Lab notebook: antibody Fv mutants against a DUF11 domain-containing protein from Deinococcus

Target, a DUF11 domain-containing protein (possibly one domain of it): MSYRTIWTLPDGTPAPGLDLGTVKPGETKSIGRKLKNTGDQPLSAVQMTLVDNLPGVTVTVGGETLIPGQMHAAPGLAPGESLDVTYARTVPPDAEPGVFRVFIRIRALT
Starting Fv, VH and VL: VH: DVQLQESGPSLVKPSQTLSLTCSVTGDDDEDNEISWIRKFPGNRLEYMGYVDGKGRAFYNPSLKSRISITRDTSKNQYYLDLNSVTTEDTATYYCANDQGDYWGQGTLVTVSA VL: DIVLTQSPATLSVTPGNSVSLSCRASQSIKNQLHWYQQKSHESPRLLIKYASTLQSGIPSRFRGRGRGTRFRLSINSVETEDFGMYFCQQLNVLPYTFGGGTKLEIK

Backbone model:
């Protein structure tokens, strides 16, 4: 029995998670990813919490915007099923350029 | 059978750093998430924070960046560091897993001059 | 932070009678509430997870109910080993705060 999730691109190929790369000051950049059940057991729910509380961050799960620090209960996933997730960041004009990742806590319920 | 055990000093002087270790046995899963919780005199519990299996941590804002929670993946050990302690940090300190069904036995730390 | 208010602070009961303990949240926490028992010189023991799910190994005389802001822990026919402290913890909003506890003691 295995309970596993990974991030993938929209076409299902594995991806290294929610990483925007470099975003310039004053710019908004976004990516889409899927969270896929790659285990052999169904998940009854997927709990997701946006742990980061940084300005300019927007994360959606199945079209619903996450509230920082608050648990979001996404639908369960059968093996091979995926959730749609978007991550967007607006960098203030006075910020330093950087590489941006987001901390999302994921707990899969069985 | 999973077991957690806290270890570290029982007495710390004010302004020093309180450092504790949580040792996990009976579970080979490298993806463990460990929380630290403390119980003050008078039975008040405070959630301090957690570290996930990738070493990413959440800290309770009430601790104002005095706190660090880290892990050593090779030793299956988790560490709490609380700097600049005062007598108000006197408490019993616990580590627990993310589901709350396994807790260490707790270690009393007294902060006193 | 989410405030959990437990009442009563102390509850005296004769063994064999039933009791109900209250935990009220300052805002909705859905079903994201755990109940713990803690006896003197012991670690917390998980009784109920997610408001109503009985943890494995816990006697069926314990029952959790509620959602949103109001939660209750019931103990049918209290036994002598049930005396001690009871805490609720919410897991909906970081930090995952605890209630102030209810002391269950012999009448």
């Amino acid at each position: 029995m295995s309970y596993r999730t990974i991030w993938t691109l929209p076409d299902g190929t594995p991806a290294p998670g929610l990483d925007l790369g470099t975003v310039k000051p004053g710019e908004t950049k976004s990516i889409g990813r899927k969270l896929k059940n790659t285990g052999d057991q169904p998940l009854s729910a997927v709990q997701m919490t946006l742990v980061d509380n940084l300005p300019g961050v927007t994360v959606t799960v199945g079209g619903e915007t996450l509230i920082p620090g608050q648990m979001h209960a996404a639908p369960g996933l059968a093996p091979g099923e995926s959730l749609d997730v978007t991550y967007a960041r607006t960098v203030p004009p006075d910020a330093e350029p950087g590489v941006f990742r987001v901390f999302i806590r994921i707990r899969a319920l069985t | 059978d999973v077991q957690l055990q806290e270890s570290g000093p029982s007495l710390v002087k004010p302004s020093q750093t309180l450092s504790l270790t949580c040792s996990v046995t009976g579970d080979d899963d490298e993806d463990n998430e460990i929380s630290w919780i403390r119980k003050f005199p008078g039975n008040r519990l405070e959630y301090m924070g957690y570290v996930d299996g990738k070493g990413r941590a959440f800290y309770n804002p009430s601790l104002k960046s005095r706190i660090s929670i880290t892990r050593d993946t090779s030793k299956n050990q988790y560490y709490l560091d609380l700097n600049s302690v005062t007598t108000e940090d006197t408490a019993t300190y616990y580590c627990a897993n993310d589901q709350g069904d396994y807790w260490g036995q707790g270690t009393l730390v007294t902060v006193s001059a | 932070d989410i405030v959990l208010t437990q009442s009563p602070a102390t509850l005296s009961v004769t063994p064999g009678n039933s009791v109900s303990l209250s935990c009220r949240a300052s805002q909705s926490i859905k079903n994201q509430l755990h109940w713990y028992q803690q006896k003197s010189h012991e670690s917390p023991r998980l009784l109920i997870k997610y408001a109503s799910t009985l943890q494995s190994g816990i006697p069926s005389r314990f029952r959790g109910r509620g959602r949103g802001t109001r939660f209750r822990l019931s103990i049918n026919s209290v036994e002598t080993e049930d005396f001690g402290m009871y805490f609720c913890q919410q897991l909906n909003v970081l930090p995952y705060t605890f209630g102030g506890g209810t002391k269950l003691e012999i009448k």

Residues were numbered sequentially along each chain, so the antibody positions do not follow a standard antibody scheme. Structures and outcomes alike were computed, with a model scoring predicted interfaces; nothing here was measured, and whether any of these designs truly binds is unknown.

The modelled site combined strand residues Q47, R105 and R107 of the target with loop residues V51, G69, Q70, M71 and F103. It therefore offered two positive charges, a polar side chain and several greasy patches. In the starting design, VH met the arginines with acids: E33 formed a salt bridge with target R105, and D98 formed one with R107. VH Y50 and R56 lay against F103, and VH F58 covered V51. VL held the M71 loop through K30, Q32 and N92, while its V93 and L94 covered Q70, V51 and G69, and its Y96 hydrogen-bonded to R105. This design was the first running best, and each mutant below was compared with the running best of its moment.

The first mutant carried L91I in VL, in CDR-L3. It ranked far worse, and the running best was unchanged. L91 had only grazed target M71 and R107, and for the mutant the model settled on no trustworthy placement. Leucine and isoleucine are equally greasy and differ mainly in where they branch, so the contacts do not explain so large a predicted loss.

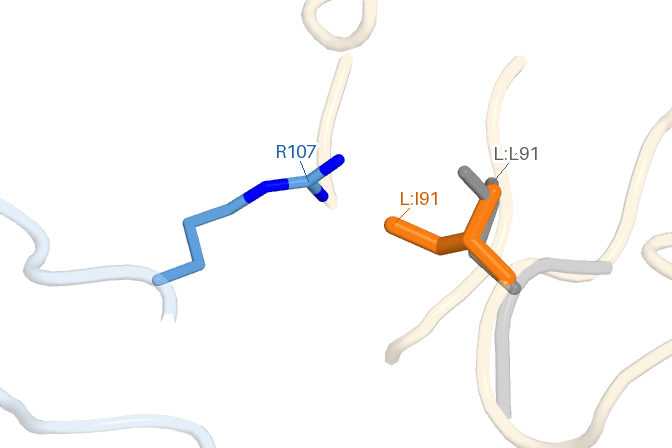
VL L91I laid onto the earlier design's pose, near target R107, with the old side chain gray, the new one orange and the target blue. Dashes in these pictures mark polar contacts in a single prediction; the text goes by what most predictions agree on, which may be fewer bonds.

The next mutant carried K30R in VL, in CDR-L1. The calculation strongly disfavored it, and the running best stayed in place. The K30 side chain had hydrogen-bonded to the backbone of target M71; with R30, no reliable pose emerged. Both side chains are positively charged, so charge alone cannot account for the result. The bulkier arginine head group may have fitted less well there.

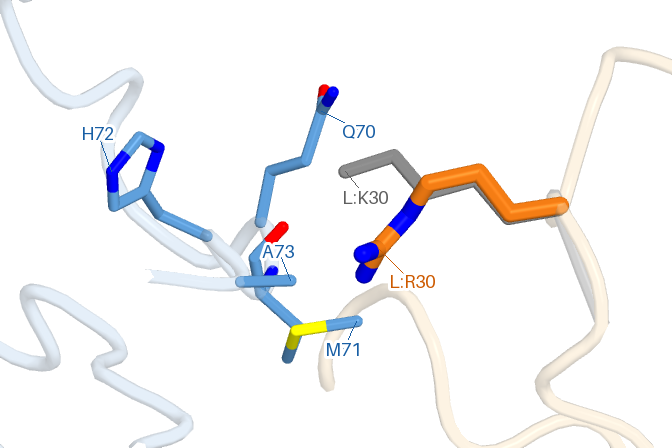
VL K30R laid onto the earlier design's pose, with target Q70, M71, H72 and A73.

Another mutant carried R56Y in VH, in CDR-H2. It ranked worse, so R56 was kept. Y56 still lay against target F103, as R56 had, but the neighboring VH Y50 lost its own packing on F103. VL Y96 gained packing on R105. The predicted loss may reflect the disturbed contact at Y50, since the mutated position itself kept its partner.

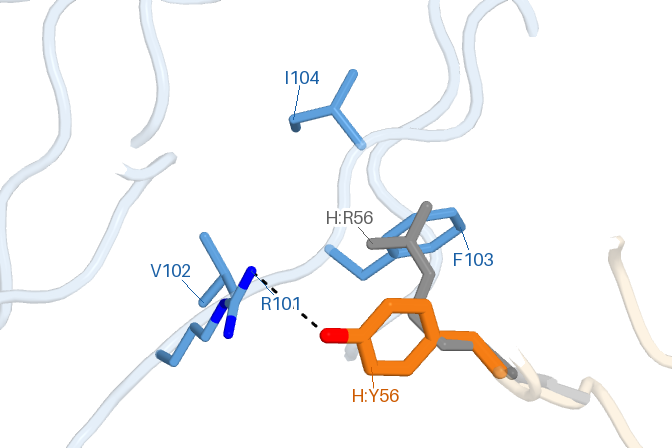
VH R56Y beside target R101, V102, F103 and I104.

Q32A in VL, also in CDR-L1, made the following mutant. It was expected to hurt binding badly, and the running best did not change. Q32 had hydrogen-bonded to target Q47 and packed on M71. Alanine has no polar group to replace that hydrogen bond and little surface to cover the methionine, which probably explains why the model found no dependable pose.

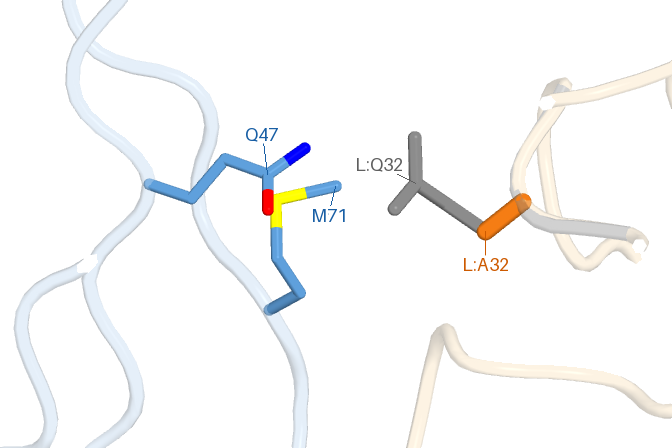
VL Q32A laid onto the earlier design's pose, with target Q47 and M71.

Then came a mutant with D98W in VH, in CDR-H3. The result was a large predicted loss, and D98 was retained. D98 had made a salt bridge with target R107, and its backbone had hydrogen-bonded to the same residue. Tryptophan is large and uncharged, so it could not restore the salt bridge, a likely reason that the pose became uncertain.

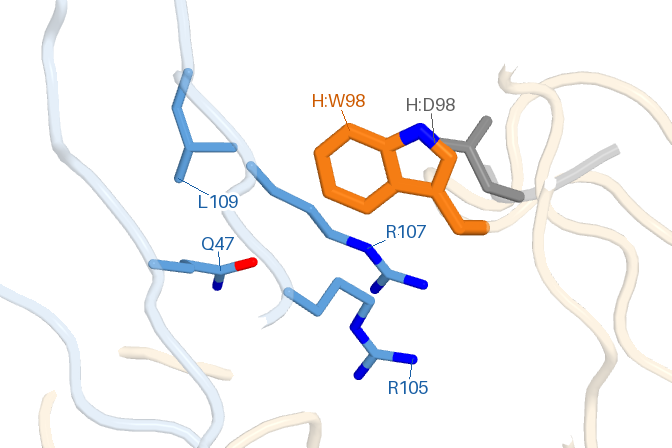
VH D98W with target Q47, R105, R107 and L109.

The next mutant returned to VH position 56, this time with R56T. It ranked far worse, and the running best still had R56. The long arginine had packed on target F103, while threonine is much shorter and probably could not cover that ring as well. No confident arrangement was predicted. The drop was larger than for R56Y, whose side chain was big enough to stay on F103.

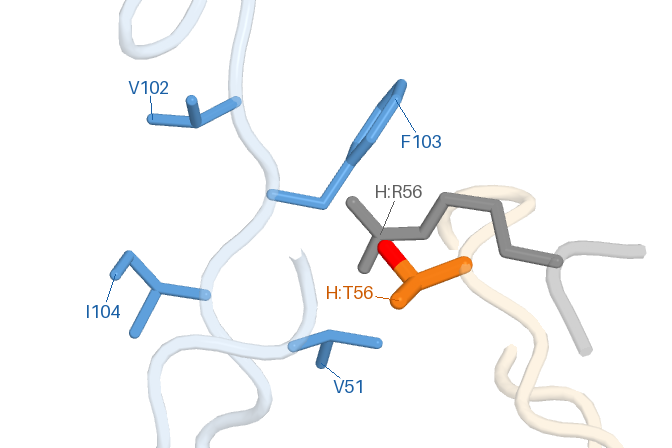
VH R56T with target V51, V102, F103 and I104.

A mutant with Y50H in VH, in CDR-H2, followed. The calculation disfavored it heavily, and Y50 remained. Y50 had packed on both target F103 and R105, joining the greasy loop to the charged strand. Histidine is aromatic too, but smaller and more polar, so it probably offered less surface to these two residues. The model gave no firm pose.

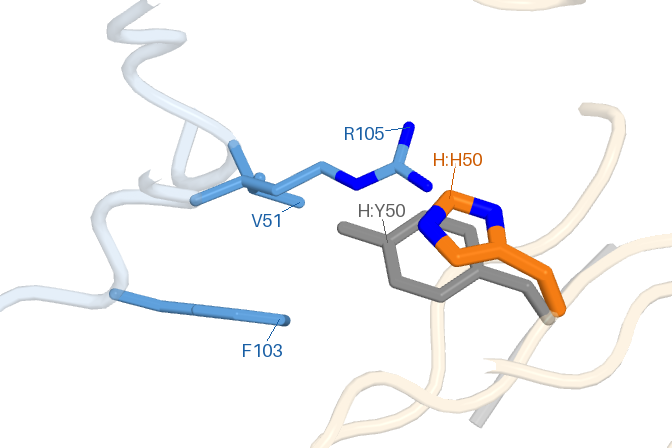
VH Y50H laid onto the earlier design's pose, with target V51, F103 and R105.

The next mutant carried D52Y in VH, again in CDR-H2. It was a predicted loss, though not among the severe ones, and the running best was unchanged. The binder's D52 had only skimmed target F103. Y52 packed on target V51 instead, and VH R56 gained a salt bridge with the target's own D52. Against those gains, VH Y50 lost its packing on F103, as it had in the R56Y mutant. That shared loss may be why neither change helped.

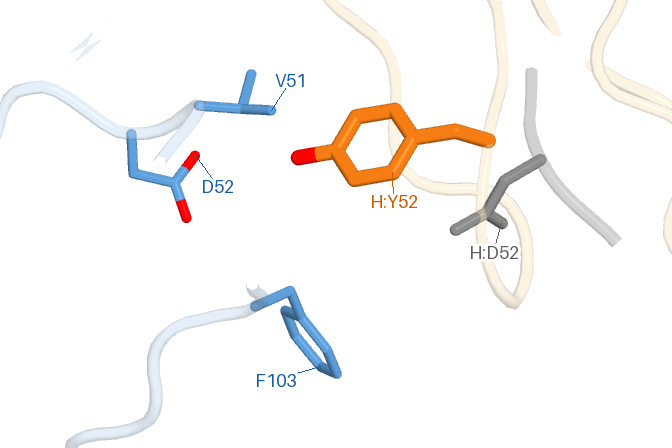
VH D52Y with target V51, D52 and F103.

D98M in VH was the mutation in the following mutant. It ranked far worse, leaving the running best with D98. Methionine is flexible and greasy but uncharged, so the salt bridge to target R107 could not form. As with D98W, no settled pose appeared, which fits a need for negative charge here.

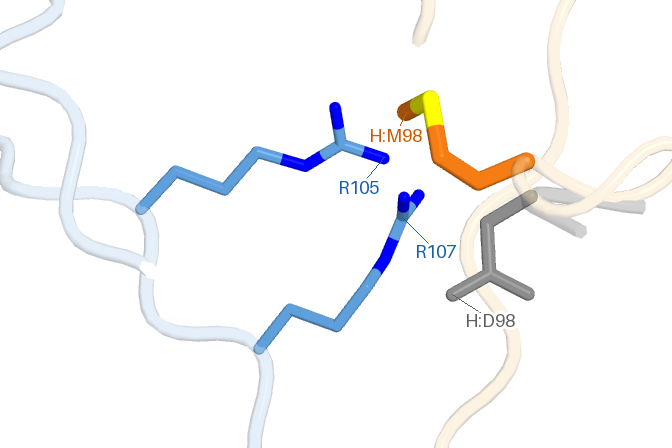
VH D98M laid onto the earlier design's pose, with target R105 and R107.

The next mutant carried N92F in VL, in CDR-L3. It ranked better and became the running best, so F92 was carried forward. N92 had met target M71 through a hydrogen bond between the two backbones. F92 kept that bond and added packing on Q70 and M71. The mutant lost the hydrogen bond from VL K30 to the M71 backbone, yet the prediction still improved. The likeliest reason is that a large aromatic ring covered the loop better than a small polar side chain.

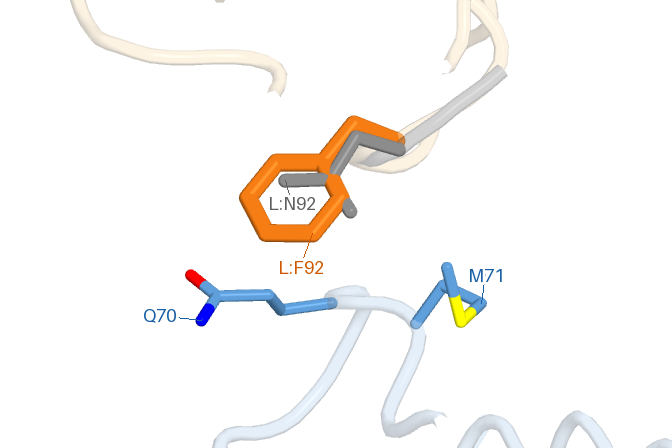
VL N92F with target Q70 and M71.

On that background, a mutant carried F58L in VH, in CDR-H2. It ranked far worse, and the running best kept F58. L58 still packed on target V51, VH D98 gained a salt bridge with R105, and VL Y50 gained packing on L109. VL L94, however, lost its packing on V51. Leucine is greasy but lacks the flat ring of phenylalanine, which may have mattered; the contacts alone do not account for such a large drop.

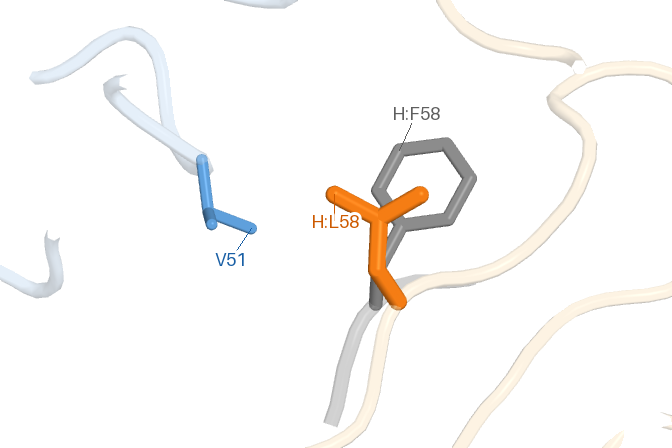
VH F58L with target V51.

Y50A in VL, in CDR-L2, gave the next mutant. It ranked about the same, with no clear predicted gain or loss, and was not carried forward. VL Y50 had made only slight contact with target Q47 and R107, and A50 made no steady contact at all. The VH D98 backbone also lost its hydrogen bond to R107. Removing a side chain that contributed little would be expected to change little.

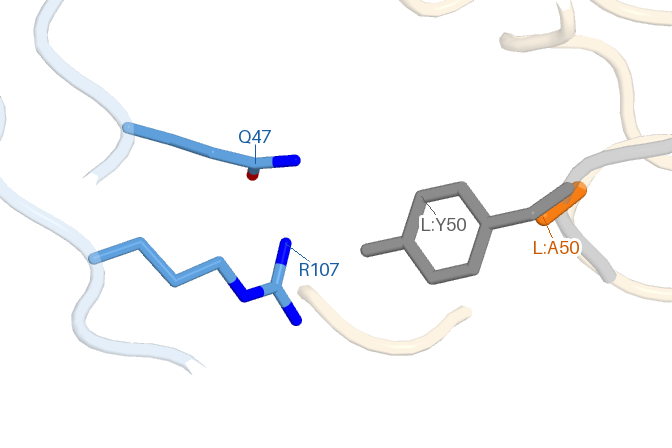
VL Y50A with target Q47 and R107.

The next mutant carried Y50Q in VH, at the position seen earlier with histidine. It was strongly disfavored by the calculation, and the running best stayed as it was. Glutamine is polar and has no ring to lay against target F103 and R105, and again the model reached no confident pose. Neither replacement matched tyrosine's broad aromatic surface, a plausible common cause.

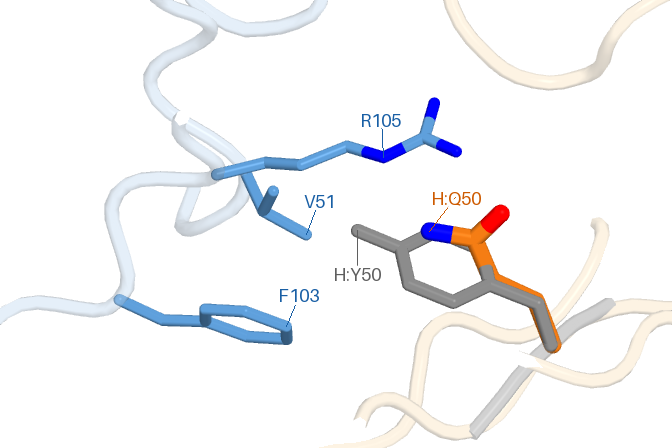
VH Y50Q laid onto the earlier design's pose, with target V51, F103 and R105.

Another mutant carried D98P in VH. A large predicted loss followed, and D98 was kept. Proline has no charge for target R107 and is also rigid. As with tryptophan and methionine, the predicted pose was not reliable, and loss of the negative charge is the simplest explanation that fits all three.

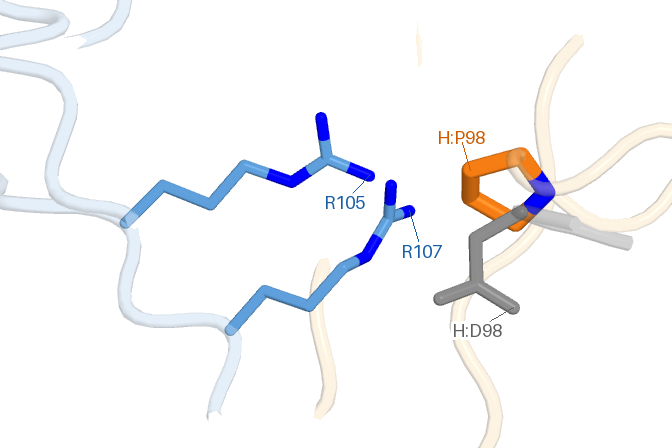
VH D98P laid onto the earlier design's pose, with target R105 and R107.

The next mutant carried Y96E in VL, in CDR-L3. It ranked better and became the running best, with E96 joining F92. Y96 had hydrogen-bonded to target R105; E96 formed salt bridges with both R105 and R107. VL Y50 also gained packing on L109, and VL L94 gained packing on T49. A negative charge facing two positive ones is the likely main reason for the predicted gain.

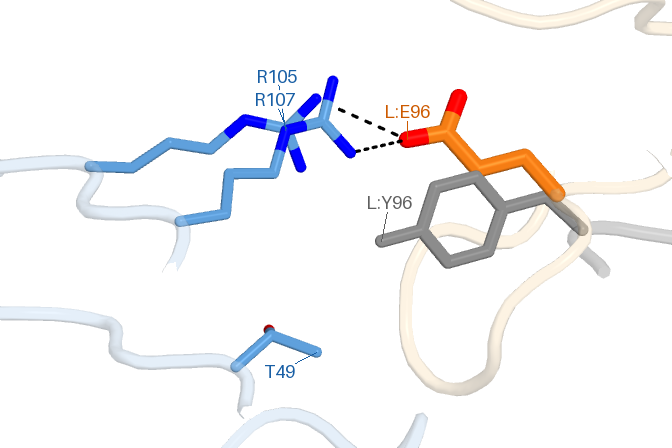
VL Y96E with target T49, R105 and R107.

The overall best was this design, the starting Fv with N92F and Y96E in VL. It ranked far better than the start, and its modelled interface was confident.

Final Fv, VH and VL: VH: DVQLQESGPSLVKPSQTLSLTCSVTGDDDEDNEISWIRKFPGNRLEYMGYVDGKGRAFYNPSLKSRISITRDTSKNQYYLDLNSVTTEDTATYYCANDQGDYWGQGTLVTVSA VL: DIVLTQSPATLSVTPGNSVSLSCRASQSIKNQLHWYQQKSHESPRLLIKYASTLQSGIPSRFRGRGRGTRFRLSINSVETEDFGMYFCQQLFVLPETFGGGTKLEIK

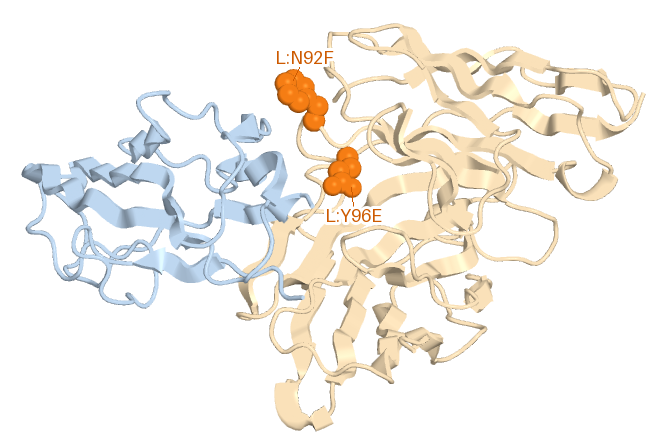
The whole final complex, with the target pale blue, the binder pale orange and the side chains that differ from the start shown as orange spheres.

Taken together, the predictions favored a binder that brings acids to target R105 and R107. In the final model VH E33, VH D98 and VL E96 shared that work. Every uncharged replacement tried at D98 was expected to hurt badly, while E33 was never varied. For F103, the predictions favored tyrosine at VH 50 and a long side chain at VH 56, with arginine ahead of tyrosine and threonine the poorest. Phenylalanine at VH 58 suited V51 better than leucine did. At VH 52 aspartate was preferred to tyrosine, perhaps because it left Y50 undisturbed.

Around Q47 and the M71 loop, the predictions favored glutamine at VL 32, able to hydrogen-bond and pack, and a large aromatic at VL 92. Lysine at VL 30 ranked well above arginine in the starting design, but its hydrogen bond was dispensable once F92 was present, so its role is unclear. Leucine at VL 91 was also best kept, for reasons the contacts do not show. VL Y50 tolerated alanine before E96 was introduced; afterwards it packed on Q47 and L109, and alanine was not retested. The main things to avoid were losing the acid opposite R107, shrinking the aromatic surface over F103, and assuming that a similar side chain would be a safe exchange.